Mutations at the interface of a minibinder with Cys-tRNA(Pro)/Cys-tRNA(Cys) deacylase

The target was Cys-tRNA(Pro)/Cys-tRNA(Cys) deacylase, with the sequence: MAKSGKPTASTRATQALARAGIAFETLTYDYDPDAERIGLQAAEAIGEPPRRVLKTLMAEVDGRAVCVVVPSDHEVSMKRLAQAFGGKAAVMMRPTDAERITGYHVGGISPFGQKKRVPTAVEAAAMAEPYVLVNGGQRGLQAKLAPADLVRALGAVTAPLIA

The starting design was a 93-residue minibinder: SERDRRIAEELIEAMEAFARVVAEHPDDEEKIRRALARLQRRIERALRATGDEVIRGIAENALLMLEFLEGNPKAQVKTVRGAIELLRSLLRQ

Backbone model:
């Protein structure tokens, strides 16, 4: 069952949002590592449309790390991802590399508060939503905020990224 | 703050100057390289001076993207225009 409005654990992500002065709300849900569709678990548990619940993925464009934020019900287009970063080829990062670079655990990777700074892109369609959810920096934790605040605080490139 | 507002405005000015050089001298690699170096120095100065975390995020992502896009001035201008819009939206709040 998703919960809203309760004090949340302090993570690097929630600390980054607070330091930025961004209005955000935290929601928690019971994370199941064995869920058949782990990527859609948050949207279902919270009861939000998957287009508003964004997943944070780490990738490489021409061998260099980037952060990609897209709706949880879509796959990243490797061609569009490469284009967004002016590169030729993109691949998804291996989970162990993603954890090392971000300092988060898979299933809890937030675009905020990552240990290593990398360029970030956000799917352009997300800007049409009244609010979005992104991971709050641990499994079962989501941060709800305005998409304009998300992009501004990350300084993110907005581009078509989904297949 | 008023100081952070000035930092954002100065960043916009520096970014516009870079975009102008690329637009006016698209085949002049040396001129573009010099303009890029000037912009990077201005961004680094802003990062040292600002206490505003949103300005810091915009400036840091822009700096990372400019380095990522070395040798691709068209893509660098596109990034810079995106950063300008983010800074302008912040100033309108």
């Amino acid at each position: 069952m998703a919960k809203s409005g309760k004090p949340t654990a302090s993570t690097r992500a929630t600390q980054a949002l607070a330091r930025a002065g961004i209005a955000f709300e935290t929601l928690t849900y019971d994370y199941d590592p064995d869920a058949e569709r782990i990527g859609l678990q948050a949207a279902e548990a919270i009861g939000e449309p998957p287009r508003r619940v964004l997943k944070t993925l780490m990738a490489e464009v021409d061998g260099r790390a980037v952060c990609v934020v897209v709706p949880s019900d879509h796959e990243v287009s490797m061609k569009r991802l490469a284009q967004a970063f002016g590169g030729k080829a993109a691949v998804m990062m291996r989970p162990t590399d993603a954890e090392r670079i971000t300092g988060y655990h898979v299933g809890g990777i937030s675009p905020f508060g990552q240990k290593k700074r990398v360029p970030t892109a956000v799917e352009a369609a997300a800007m049409a939503e009244p609010y979005v959810l992104v991971n709050g920096g641990q499994r079962g934790l989501q941060a709800k905020l305005a998409p304009a605040d998300l992009v501004r605080a990350l300084g993110a490139v907005t581009a078509p990224l989904i297949a | 703050s008023e100081r952070d507002r000035r930092i954002a405005e100065e960043l916009i000015e520096a970014m516009e100057a870079f975009a102008r050089v690329v637009a006016e001298h698209p085949d002049d690699e040396e001129k573009i390289r010099r303009a890029l170096a000037r912009l990077q120095r201005r961004i680094e100065r802003a990062l040292r001076a600002t206490g505003d975390e949103v300005i810091r995020g915009i400036a840091e992502n822009a700096l990372l993207m400019l380095e990522f896009l070395e040798g691709n001035p068209k893509a660098q201008v596109k990034t810079v225009r995106g950063a300008i819009e983010l800074l302008r939206s912040l100033l309108r709040q």

All structures and effects on binding were computed rather than measured, and may be mistaken.

The first step, I58Y/L64Y, was predicted to make the binder attach far more weakly than its parent, the starting design. In the parent's third helix, I58 lay against target R152 and G155, and L64 against target R117, V118 and P119. The variant could not be placed reliably, perhaps because at least one site lacked room for tyrosine.

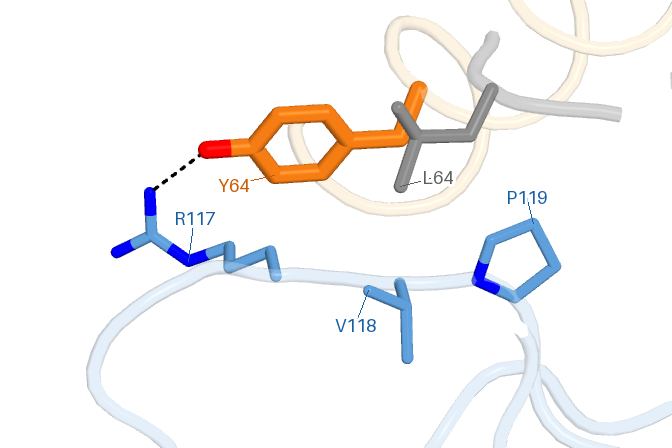
L64Y beside target R117, V118 and P119, with the old side chain in gray, the new one in orange and target residues in blue. The close-ups each come from a single predicted structure, whose polar contacts are dashed; the discussion ignores those that don't recur across predictions.

E53T/Q93P was far inferior to the parent by the score. Binder E53, in helix 3, had rested on target R19 and A20, which the shorter threonine scarcely reached, and proline at the binder's end lost a marginal contact with target D149 and R152. Binder L69 gained a contact with target G86, but binder M65, F68 and S89 lost interactions with target P119, F85 and R152, respectively, suggesting a wider shift.

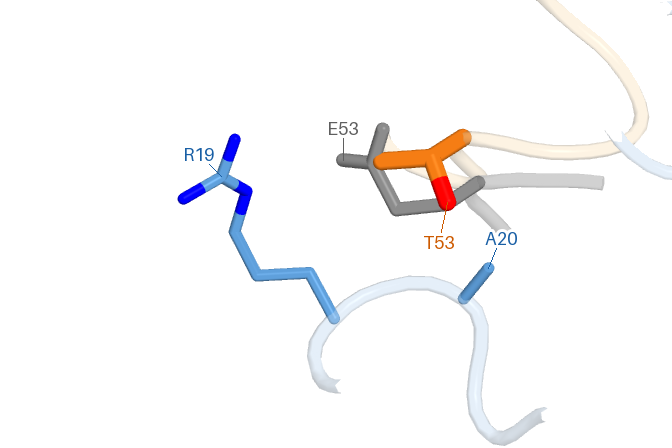
E53T beside target R19 and A20.

With V54A/F68Y, the design was expected to be a much weaker binder. Both positions were in helix 3, where V54 had touched target A20 and R152, and F68 had sat among target V61, R64, V66, F85 and P119. No dependable complex emerged, so the cause could have been lost bulk at 54, the added hydroxyl at 68, or both.

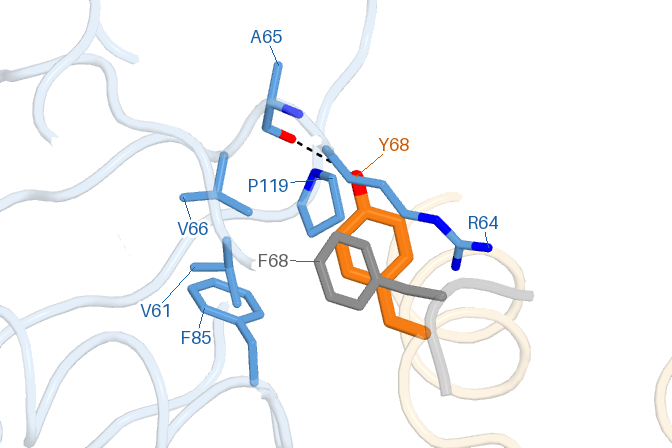
F68Y among target V61, R64, V66, F85 and P119.

The next variant, N61I/S89N, was predicted to bind far more weakly. Binder N61, in helix 3, had formed hydrogen bonds to the backbone of target T120 and G155, and S89, in helix 4, had formed one to target R152. The variant's placement was uncertain, but an isoleucine side chain cannot hydrogen-bond, which offered a plausible explanation.

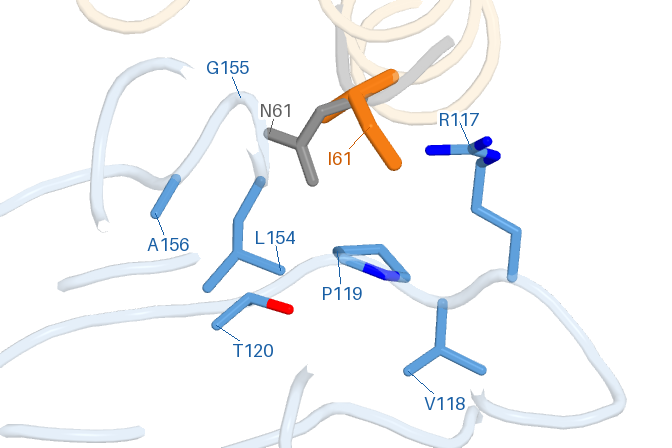
N61I near target P119, T120 and G155.

V54I/F68L was superior by the score and became the parent. Binder I54 kept the contact with target R152, though not with A20. L68 lay against target R64 and F85, giving up the ring's other contacts and a backbone hydrogen bond to R64, while binder L69 reached target G86. These contacts did not readily explain the gain, and neither mutation could be credited alone, but both preserved a sizeable hydrophobic side chain.

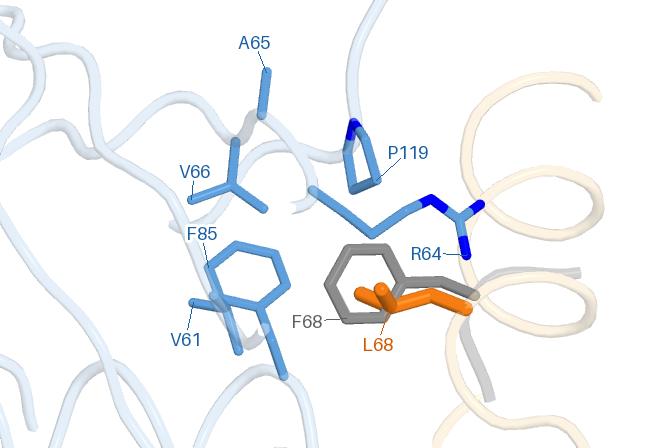
F68L among target V61, R64, V66, F85 and P119.

On this new parent, E60H/L86K gave what was expected to be a far weaker binder. E60, in helix 3, had formed a salt bridge with target R117, and L86, in helix 4, had nestled against target V151, R152 and G155. The variant had no well-defined binding mode. Removing an acid near one arginine and adding a positive charge near another could each have been unfavorable.

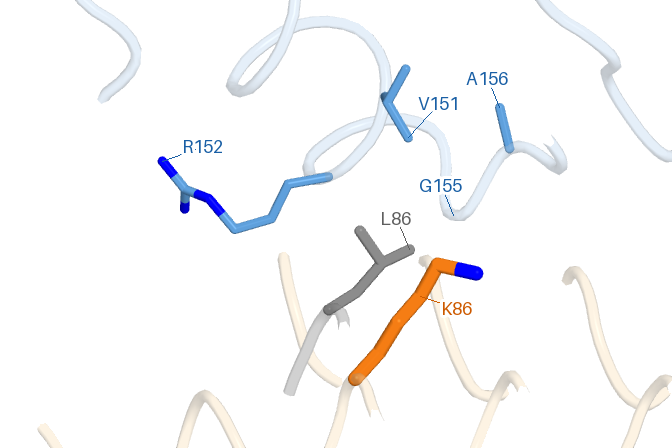
L86K beside target V151, R152, G155 and A156.

The single mutant G57A was predicted to bind more tightly, and the mutation was carried forward. The binder's glycine had only grazed target R117, A153, L154 and G155, whereas alanine settled against L154. Binder L68 also gained contact with target P119. The methyl group probably filled a small gap, and may also have steadied helix 3, since alanine favors helices more than glycine does.

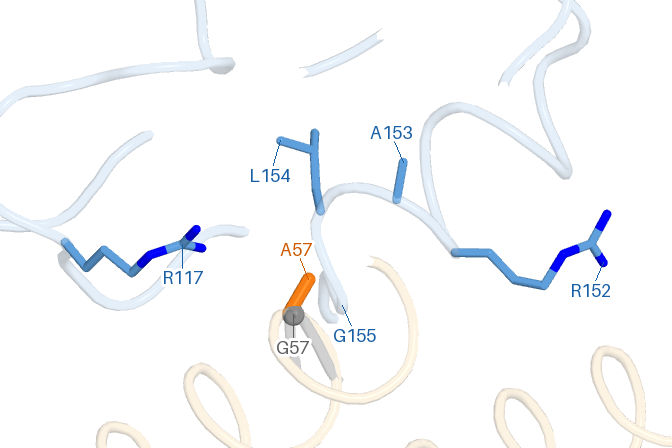
G57A near target R117, A153, L154 and G155.

N61F/L68K followed, and by the score it was greatly inferior. No reliable complex was obtained. Phenylalanine could not reproduce the hydrogen bonds from binder N61 to the target backbone, and lysine brought a charge to where L68 had met target R64, F85 and P119. Either change might have sufficed.

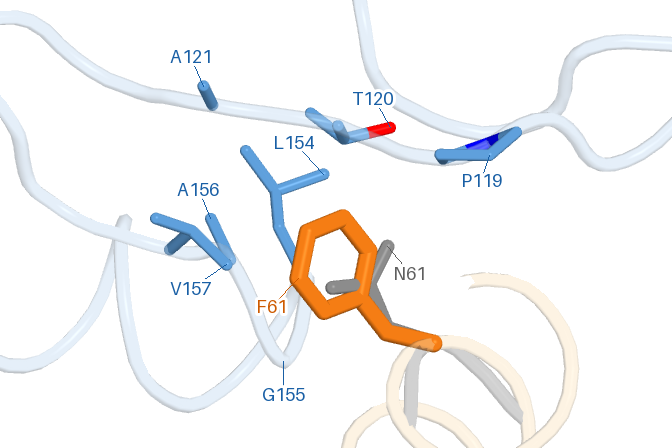
N61F, with the variant laid onto the earlier design's pose, near target T120, G155 and V157.

L64W alone led to much weaker predicted binding. The binder's leucine had spanned target R117, V118 and P119, but tryptophan retained only P119. Binder M65 also lost target V157, and binder L68 lost target P119. The large ring apparently fitted this target loop poorly and displaced its neighbors, a reading consistent with the earlier variant carrying tyrosine here.

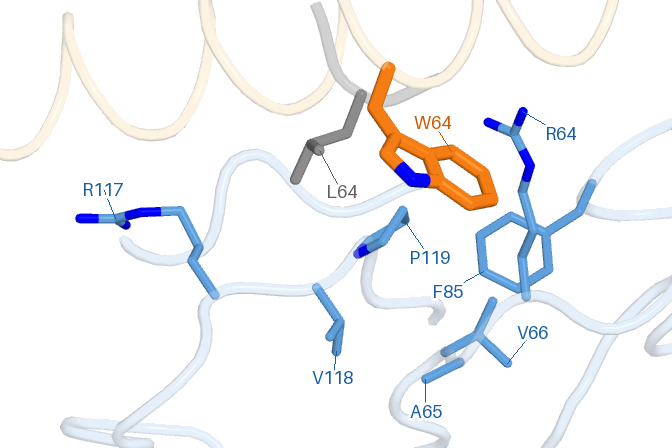
L64W among target V66, F85, R117, V118 and P119.

The pair L68A/L86K was expected to make a far weaker binder. Its position on the target was unresolved. Alanine was probably too short to replace binder L68 against target R64, F85 and P119, and lysine again replaced the leucine beside target R152. L86K had now appeared in two unfavorable pairs, although neither isolated its effect.

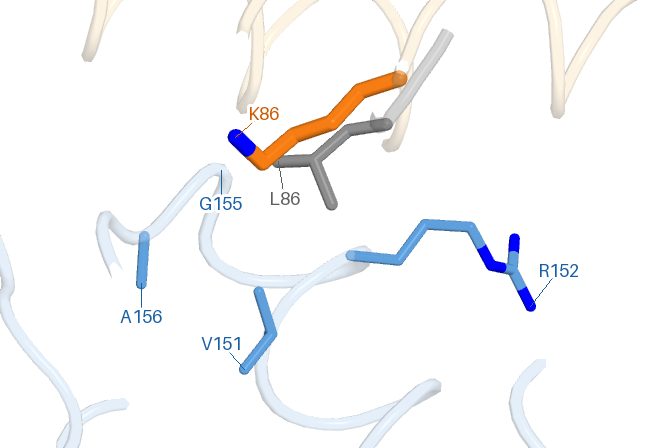
L86K near target V151, R152 and G155.

The next step introduced G82Q/L90Q in helix 4; this design was predicted to bind more tightly and became the parent. Binder G82 had made no lasting contact, whereas Q82 lay against target V157 and hydrogen-bonded to the backbone and side chain of target T158. Binder Q90 hydrogen-bonded to target R152, which leucine had only brushed. Binder Q93 also bonded to R152 as S89 ceased to, and binder I54 gained target A20 and I22. Glutamine's reach and amide group seemed to suit these polar partners, though the two contributions were not separated.

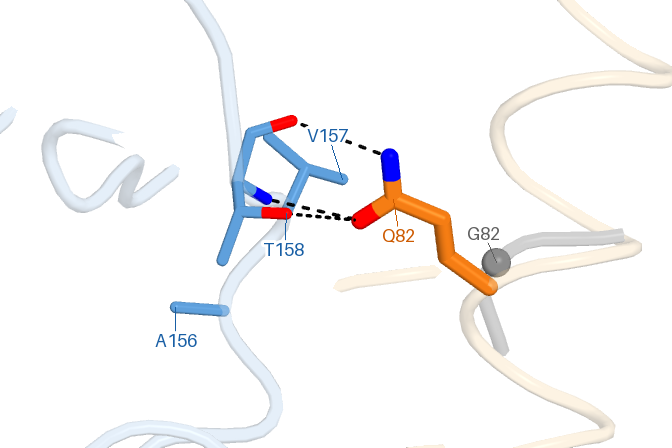
G82Q beside target A156, V157 and T158.

By the score, A57I/L86F was far inferior to that parent. Binder I57 touched target R117 and A153 as well as L154, F86 kept the leucine's partners, and Q82 added a hydrogen bond to the backbone of target A156. However, binder I54 lost target R152, binder I58 lost target G155, and binder N61 lost its bond to target T120. The added bulk may have propped helix 3 away from the target.

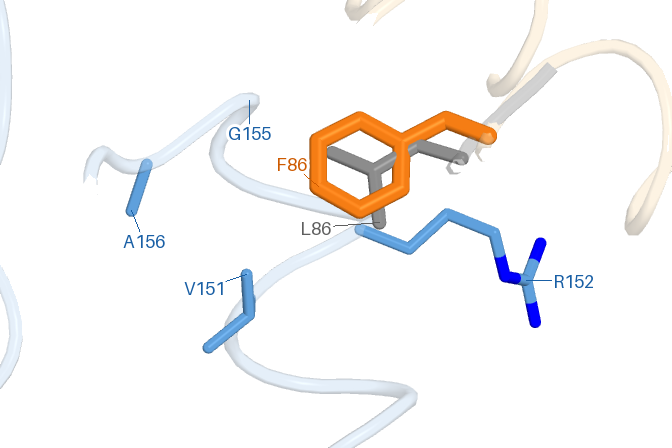
L86F beside target V151, R152, G155 and A156.

For I54M/N61Y, predicted binding was much weaker. Binder I54 had contacted target A20, I22 and R152, but the variant could not be positioned with confidence, leaving methionine's fit unknown. Suspicion fell on the loss of N61, which two earlier unfavorable pairs had shared.

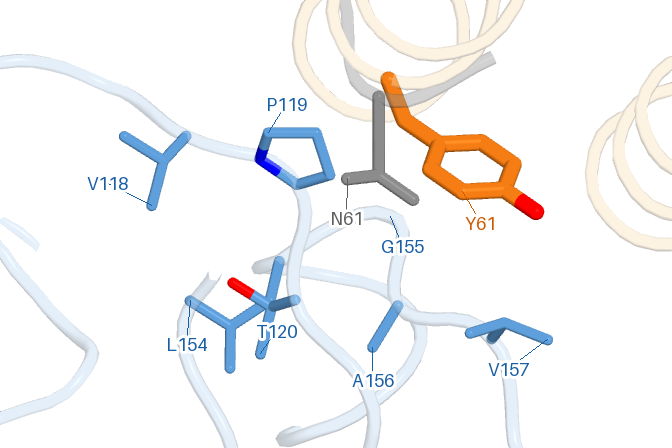
N61Y near target P119, T120 and G155.

E67K, in helix 3, left predicted binding essentially unchanged and was not retained. The binder's glutamate had only skimmed target R64, and lysine made no persistent contact. The position probably lay too near the rim of the interface for charge reversal to matter.

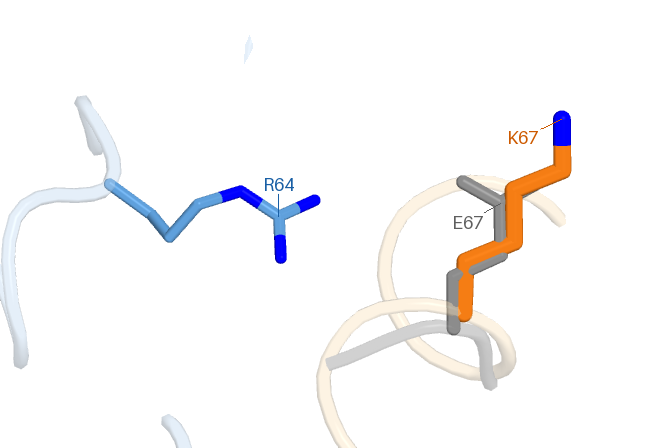
E67K near target R64.

The I54Q/M65V variant was expected to be a much weaker binder. Q54 exchanged the isoleucine's nonpolar contacts for hydrogen bonds to target R152 and the backbone of target A20. Further along helix 3, V65 kept target F85 but touched P119 instead of V157. Binder L69 gained target G86, while binder Q93 lost its bond to target R152. The new hydrogen bonds evidently did not compensate, perhaps because hydrophobic packing mattered more at one or both sites.

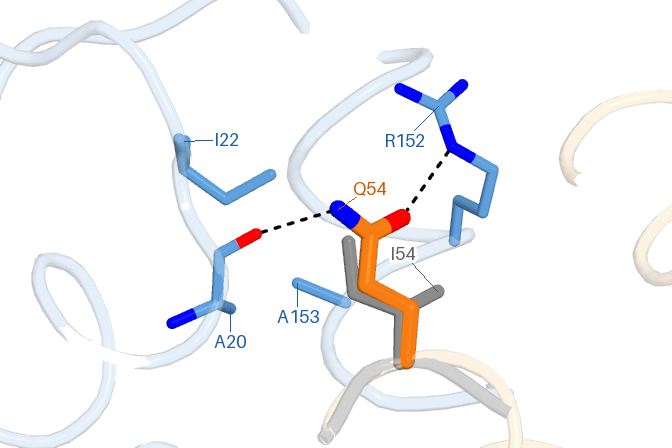
I54Q among target A20, I22, R152 and A153.

N61Y by itself was predicted to bind far more weakly than the parent. No credible complex formed without the asparagine that had linked the binder to the backbone of target T120 and G155. This step isolated position 61 and suggested that it needed a compact hydrogen-bonding side chain, in agreement with the isoleucine and phenylalanine variants.

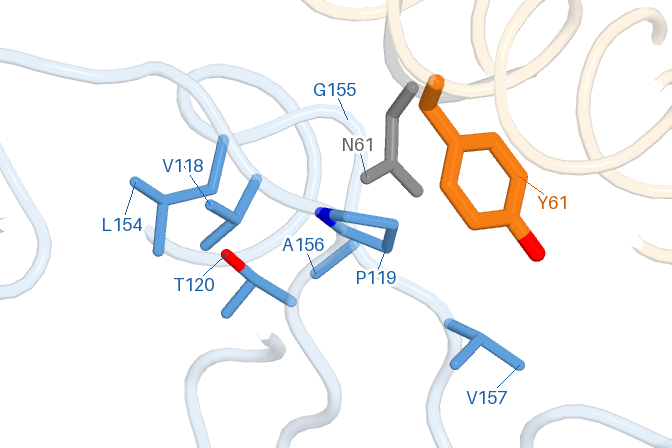
N61Y among target T120, L154, G155 and A156.

The best design overall carried V54I/G57A/F68L/G82Q/L90Q. Its interface was modelled with confidence, and it was predicted to bind far more tightly than the starting design. Its sequence was: SERDRRIAEELIEAMEAFARVVAEHPDDEEKIRRALARLQRRIERALRATGDEIIRAIAENALLMLELLEGNPKAQVKTVRQAIELLRSQLRQ

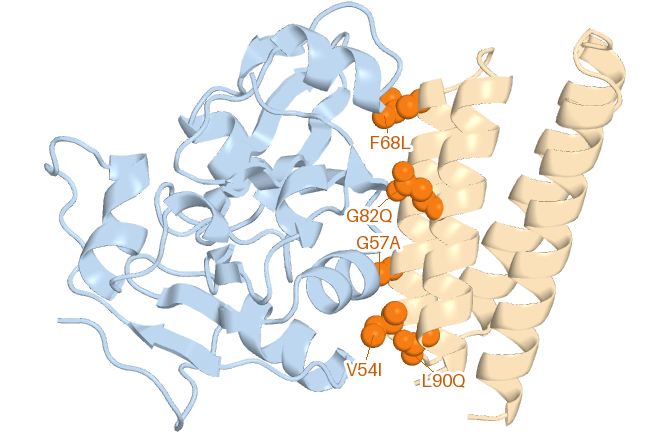
The whole final complex, with the target in pale blue, the binder in pale orange and side chains that differ from the start as orange spheres.

Taken together, the predictions favored a binder whose third helix held N61 against the backbone of target T120 and G155, surrounded by hydrophobic side chains of modest size. These were isoleucine at 54 and 58, alanine at 57 against target L154, leucine at 64 on the target's R117–P119 loop, and methionine at 65 and leucine at 68 beside target F85. Binder E53 met target R19 and A20, and binder E60 paired with target R117. On helix 4, the favored combination was leucine at 86, with glutamines at 82 and 90 reaching target T158 and R152.

The clearest things to avoid were tyrosine at binder position 61 and tryptophan at 64, each unfavorable alone. Paired mutations argued more tentatively against extra bulk at 57, 58 or 86, lysine at 68 or 86 near the target's arginines, and small or polar residues at 54 and 68. In these predictions, additional contacts did not pay when they came at the expense of the close fit of helix 3.